Interviewer: The target is a bacterial putative pre-16S rRNA nuclease: MRLMGLDVGDKRIGVALSDEGAIIATPKETLERRGNRKDIAHLLELARIEDVAEILVGMPLSLDGSEGPQAKKIGRFIEALREATELTVTTWDERFTTVGAERALLEADMSRAKRKQTIDKVAAALILQGYLDSRST

The starting binder is a nanobody, numbered sequentially: QVQLQESGGGLVQAGGSLRLSCAASGSTSSIGSMGWYRQAPGKQRELVAVIRNGRTYYADSVKGRFTISRDNAKNTVYLQMDSLRPEDTAVYYCNAQGLLLPFIQYWGQGTQVTVSS

Predicted structure:
């Protein structure tokens, strides 16, 4: 079963795919936002082509677990996505996946600009990989 | 940095067996998963098998014939290849993916496997 992971931002949506065994997450693409309807149509076509069974959406909660303005925007995106597909749409708390990645890159002596660019390009894969690892029995 | 070194490739007759090894060196504590890919002439590189946290996945074309295993103490992954067929002929590449940074991948140089009829 292949999963798709989404990092929904204001300007871009990061997309990651898993292998068919749902073990490894890999970055797939970055989609420039054109509005929820057009974005969702693109993502569902990709999901059809790649035979995706489940879509995971990262939820950017504050460290105390509260929902900020971005989380509410993503909530509306998720509602529209669920209305447009019968695929399972799961949310995943991303608070701990990108913090660890940024710390690791800082320890590798990477500049602040490079760390931000790197994490922005791969955030969906970090989110999806965290979810895949959490499902281990 | 992580370096990967494959061994065990070669020429074998159809129905035979080979065991590939891939030893990781360098910053090996940063490795989360290891696996094997292959590329036949004129074809795209394809996933053969992967192992992460004790979970395994195999491409349909090799299920029941190939077995991936990992020795974490030696930082080595193995691919036992049984009942080999001519269509298994390819360059086999070892792959590793970071534990905390799964988008960082490391690749070996590849080892040739040739299965003759």
């Amino acid at each position: 079963m292949r999963l798709m992971g989404l990092d929904v931002g204001d300007k871009r949506i990061g997309v990651a795919l898993s292998d068919e065994g749902a073990i490894i997450a890999t970055p797939k693409e970055t989609l420039e936002r054109r509005g929820n309807r057009k974005d969702i149509a693109h993502l569902l076509e990709l999901a059809r082509i790649e035979d995706v069974a489940e879509i995971l959406v990262g939820m950017p909660l504050s460290l105390d677990g509260s929902e900020g303005p971005q989380a509410k925007k993503i909530g509306r995106f998720i509602e529209a996505l669920r209305e447009a597909t019968e695929l399972t749409v799961t949310t995943w708390d991303e608070r701990f996946t990108t913090v660890g990645a940024e710390r690791a890159l800082l320890e590798a002596d990477m500049s602040r600009a490079k760390r931000k660019q790197t994490i922005d390009k791969v955030a969906a894969a970090l989110i999806l990989q965290g979810y895949l690892d959490s499902r281990s029995t | 940095q992580v370096q990967l070194q494959e061994s065990g490739g070669g020429l074998v007759q159809a129905g035979g067996s080979l065991r590939l090894s891939c030893a990781a060196s360098g910053s090996t504590s940063s490795i989360g998963s290891m696996g094997w890919y292959r590329q036949a002439p004129g074809k795209q590189r394809e996933l053969v098998a992967v192992i992460r946290n004790g979970r395994t996945y195999y491409a349909d074309s090799v299920k029941g014939r190939f077995t991936i295993s990992r020795d974490n103490a030696k930082n080595t992954v193995y691919l036992q290849m049984d009942s080999l067929r001519p269509e298994d002929t390819a360059v086999y590449y070892c792959n590793a993916q970071g534990l905390l940074l799964p988008f960082i991948q490391y690749w070996g140089q590849g080892t040739q496997v040739t299965v003759s009829s």

Designer: All structures and binding effects here are computed estimates awaiting experimental confirmation.

Interviewer: Could you help me understand how T56M with P102Y affects recognition of the target?

Designer: Predicted recognition is essentially the same, so the starting design remains our reference. In CDR3, Pro102 rests against the target's Leu126 and Gln129, whereas tyrosine reaches its Ala104 and hydrogen-bonds to its Glu102 backbone. Binder Met56 makes no lasting contact. Gains and losses elsewhere may cancel.

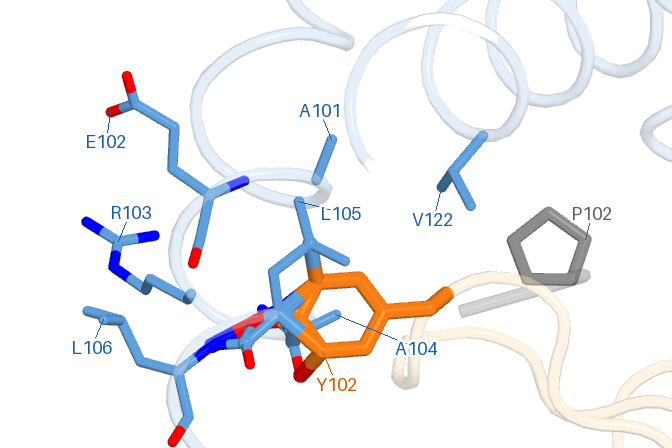
P102Y near target Glu102 and Ala104, with the old binder overlaid on the new pose (old side chain gray, new orange, target blue). Only one of the repeated predictions is pictured each time, with dashes for its possible hydrogen bonds; the text goes by what most predictions agree on, which may be fewer bonds.

Interviewer: Is it true that S33R, R52L, N53Y and Y57Q would leave binding unaffected?

Designer: No, predicted binding drops sharply, and no reliable pose emerges. The mutant gives up Arg52's salt bridge to target Asp133 and Tyr57's hydrogen bond to target Glu20. Those losses may matter, but the four mutations cannot be separated.

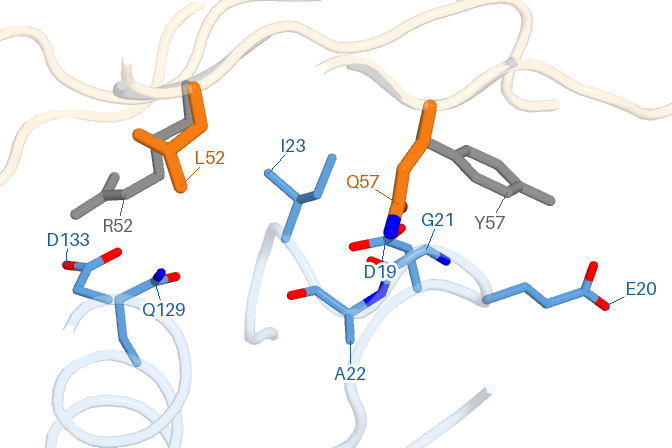
R52L and Y57Q placed on the reference pose, near target Glu20 and Asp133.

Interviewer: How would binding shift with L100F?

Designer: It is not expected to shift. Leu100 only grazes target Ala101 and Leu126, and phenylalanine settles against target Gly100 without apparent benefit.

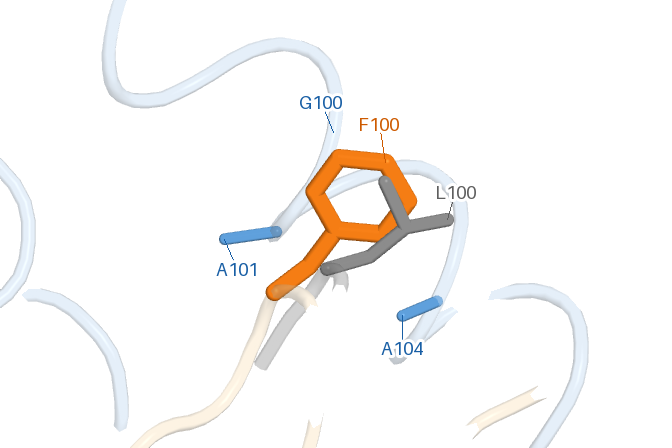
L100F beside target Gly100, Ala101 and Ala104.

Interviewer: Do Y58S, L99E, L100F and P102M strengthen binding?

Designer: Yes, modelled binding strengthens, and this mutant becomes the reference. Met102 trades proline's contacts for target Leu106 and Met110, plausible partners for a flexible, nonpolar side chain. Binder positions 58 and 99 have no stable contact before or after, and Phe100 merely brushes target Glu102. Methionine is a tempting explanation, but its effect is not isolated.

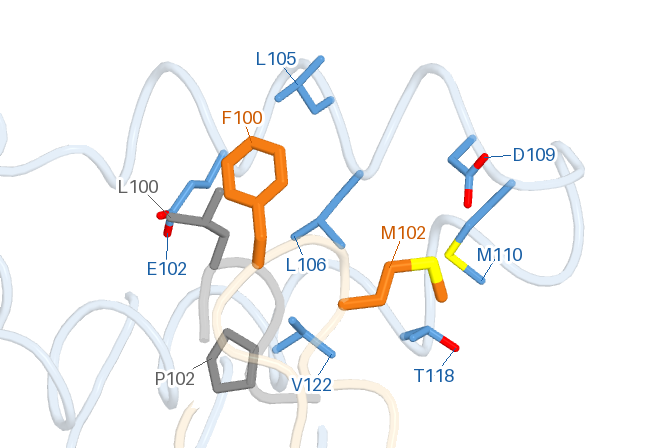
P102M and L100F near target Glu102, Leu106 and Met110, with the old binder overlaid on the new pose.

Interviewer: Explain what R52G, R55Y, Y57V and F103W do to binding.

Designer: They severely impair predicted binding, leaving the pose uncertain. In the reference, both arginines pair with target Asp133, Tyr57 hydrogen-bonds to target Glu20, and Phe103 lies against target Ala125, Leu126 and Gln129. Lost polar pairing and a bulkier ring could both contribute.

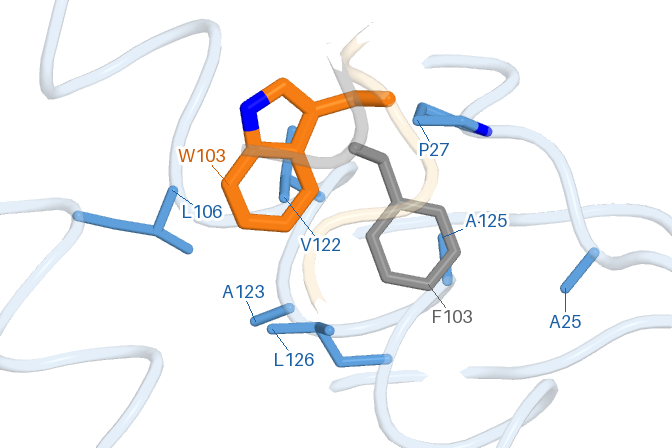
F103W placed on the reference pose, near target Val122, Ala125 and Leu126.

Interviewer: Rate G98S with F100L as positive, negative or null for affinity.

Designer: Positive, by prediction, so both enter the reference. Position 98 stays off the target, and the restored Leu100 skims target Glu102 as phenylalanine did. Binder Arg55 switches its hydrogen bond from the target's Ser136 to its Leu132 backbone. These contacts don't clearly explain the gain.

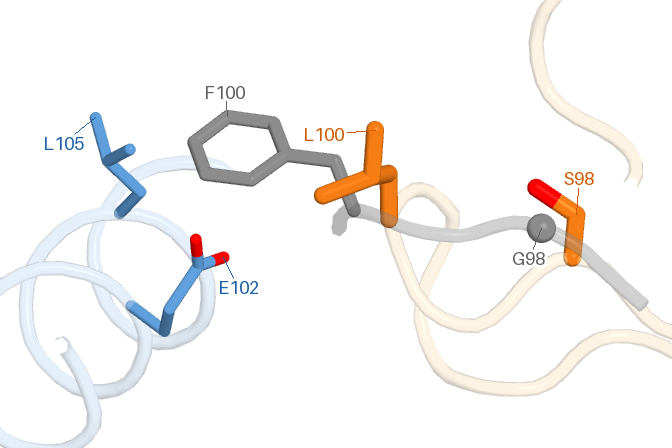
F100L and G98S near target Glu102 and Leu105.

Interviewer: I wonder how L100T with F103Y affects recognition.

Designer: Predicted recognition suffers. Phe103 nestles among target Ala25, Pro27, Val122, Ala125 and Leu126, while tyrosine keeps only Pro27 and Val122. Its hydroxyl may suit this nonpolar patch poorly, though the lightly touching Thr100 could share responsibility. New contacts from binder Leu101 don't compensate.

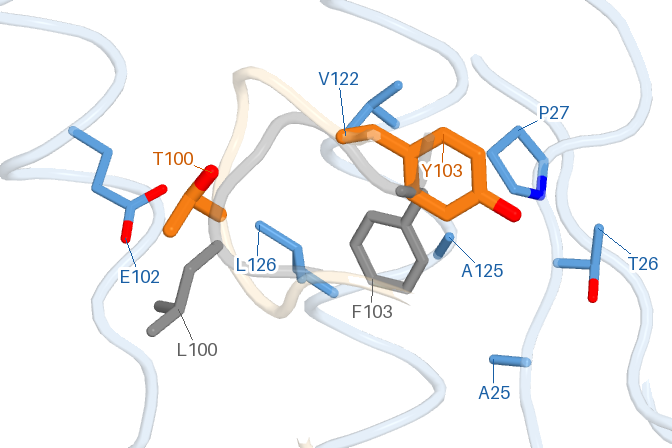
F103Y and L100T near target Pro27, Glu102, Val122 and Leu126.

Interviewer: Would S33N leave binding unaffected?

Designer: Yes, essentially, in the prediction. At this CDR1 position, serine and asparagine both lean on target Ile24, so another fairly small polar residue seems acceptable. The reference keeps serine.

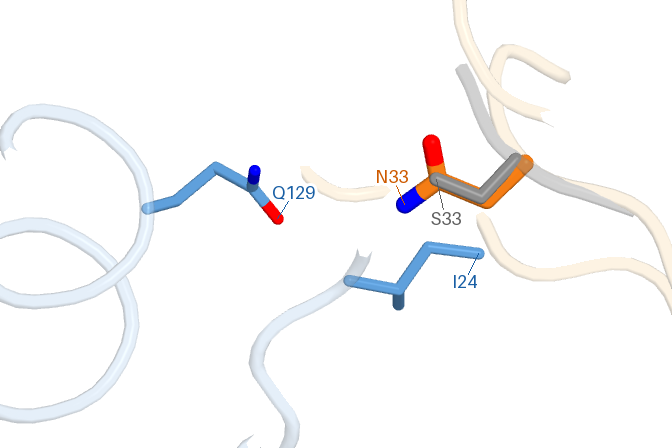
S33N beside target Ile24 and Gln129.

Interviewer: How would binding shift if the binder took on S33M?

Designer: It is expected to weaken greatly. Methionine still meets target Ile24, so the contacts alone don't explain it. Since asparagine is tolerated, I infer there may be too little room for a longer side chain.

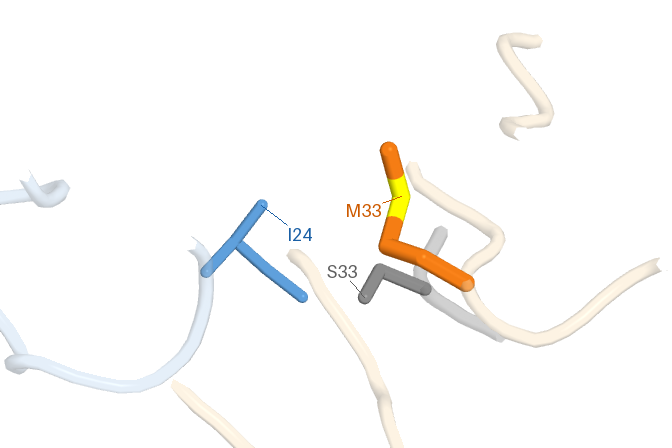
S33M beside target Ile24.

Interviewer: Does L101K strengthen binding?

Designer: Yes, computed binding strengthens, and Lys101 joins the reference. Neither residue holds a steady contact from this CDR3 position, but neighbouring Met102 now also reaches target Val122. The benefit may be indirect, through how the loop sits.

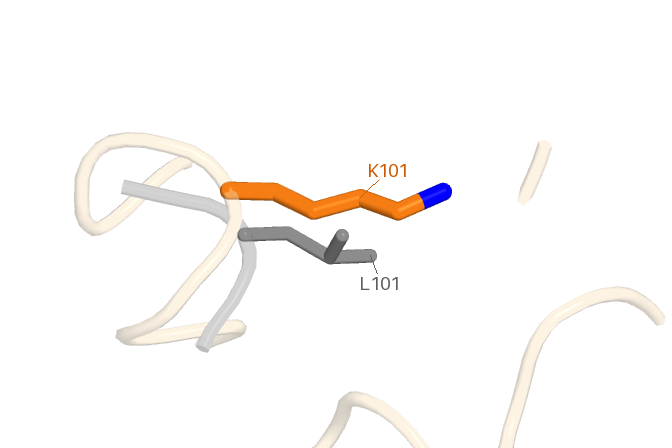
L101K, with no target residue close enough to draw.

Interviewer: Explain what V50I does to binding.

Designer: It leaves predicted binding unchanged, so valine stays. In CDR2, Val50 touches the target's Ile23 and Ile24. Isoleucine keeps Ile24 and exchanges Ile23 for target Asp19, apparently an even trade.

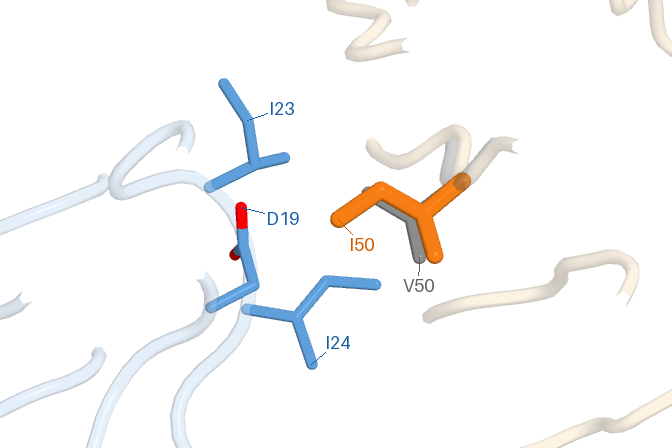
V50I near target Asp19, Ile23 and Ile24.

Interviewer: Is T56S with L100G positive, negative or null for affinity?

Designer: Negative, as modelled. Position 56 grazes target Ile23 either way. Leu100 now rests on target Glu102, a contact glycine loses, and Met102 slips off target Val122. Glycine may loosen CDR3, although its effect is not isolated.

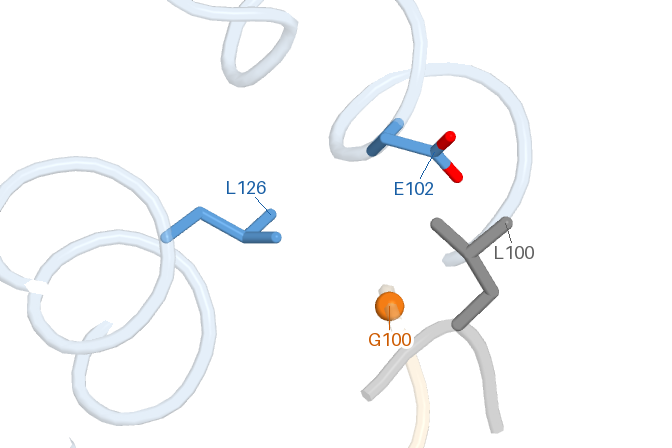
L100G near target Glu102 and Leu126.

Interviewer: Help me understand the effect of S33M, R52N, Y57F and F103Y on recognition.

Designer: Predicted recognition suffers badly, with no dependable pose. S33M is already very damaging alone. Removing Arg52's charge opposite target Asp133 and adding a hydroxyl to Phe103 may compound it.

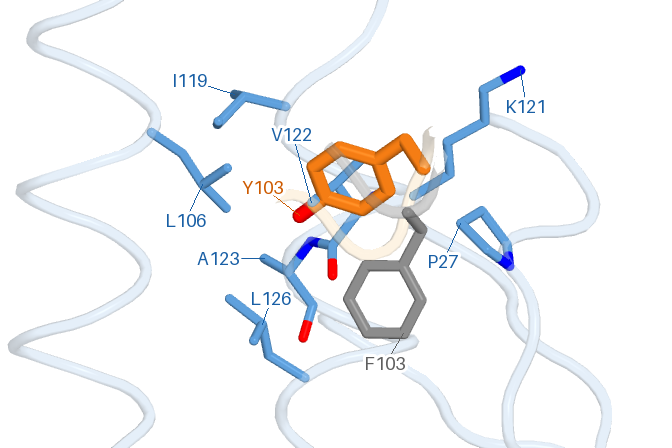
F103Y placed on the reference pose, near target Pro27, Val122 and Leu126.

Interviewer: Is it true that S33W, R55H, Y57S and Q97F would leave binding unaffected?

Designer: No, computed binding falls steeply and the binder shifts. Phe97 cannot make glutamine's hydrogen bonds to the target's Thr26 and Ala25 backbone. Trp33 spreads onto target Thr26, and His55 and Ser57 find new hydrogen bonds, but tyrosine's packing on target Glu20 and Gly21 disappears. Binder Val50 leaves target Ile23, and binder Asp60 approaches target Glu20, where like charges may repel.

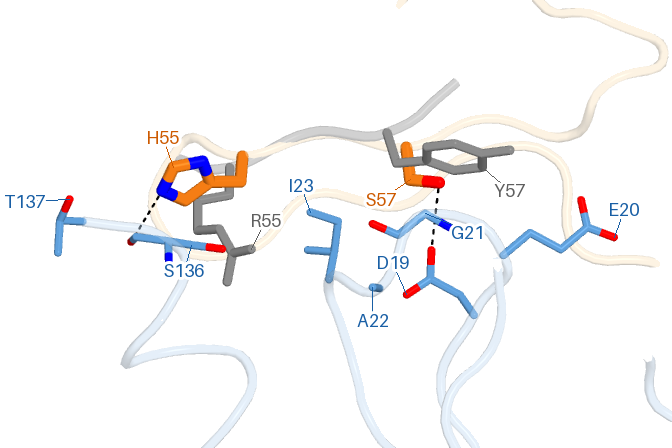
R55H and Y57S near target Asp19, Gly21, Ile23 and Ser136.

Interviewer: How would binding shift with Y57W?

Designer: Predicted binding stays about level. Tryptophan covers target Glu20 and Gly21 as tyrosine does, suggesting that either aromatic face serves. The reference keeps tyrosine.

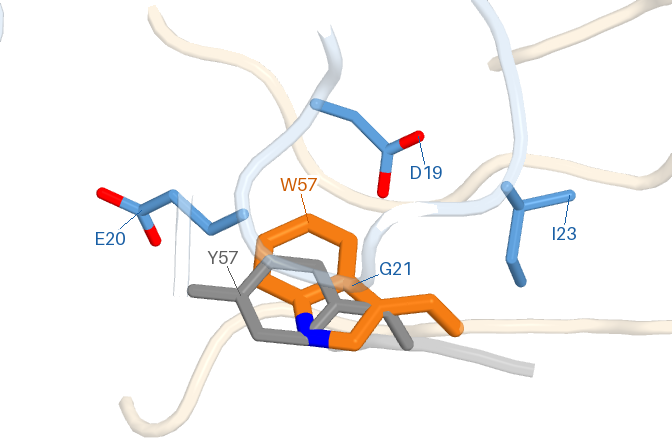
Y57W beside target Glu20 and Gly21.

Interviewer: Which design comes out best overall?

Designer: The one carrying Y58S, G98S, L99E, L101K and P102M, predicted to bind far better than the start: QVQLQESGGGLVQAGGSLRLSCAASGSTSSIGSMGWYRQAPGKQRELVAVIRNGRTYSADSVKGRFTISRDNAKNTVYLQMDSLRPEDTAVYYCNAQSELKMFIQYWGQGTQVTVSS

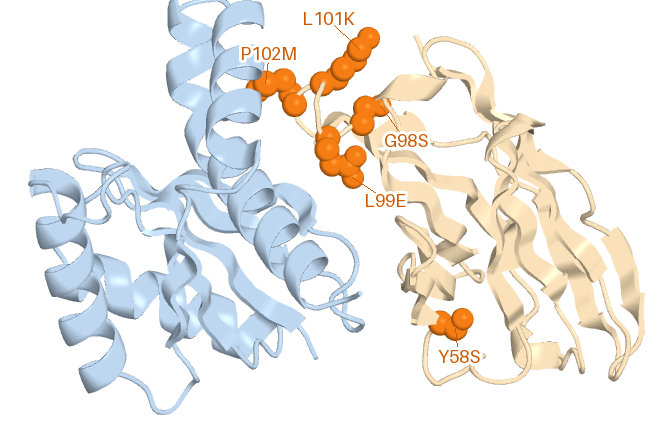
The final complex, with the target pale blue, the binder pale orange and the mutated side chains as orange spheres.

Interviewer: What does this target want from a binder?

Designer: The predictions favor nonpolar CDR3 side chains: Met102 against target Leu106, Met110, Thr118 and Val122, and Phe103 against target Pro27, Val122, Ala125 and Leu126. Alongside them, Leu100 rests on target Glu102, and Gln97 hydrogen-bonds to target Ala25 and Thr26.

In CDR2, they favor arginines at 52 and 55 near target Asp133 and Leu132, an aromatic ring at 57 over target Glu20 and Gly21, and a branched nonpolar residue at 50 by target Ile24. Binder position 33 does best small and polar.

They argue most directly against methionine at 33. Removing the arginines or Gln97, placing glycine or threonine at 100, and enlarging Phe103 also look risky, though that evidence comes only from combined mutations.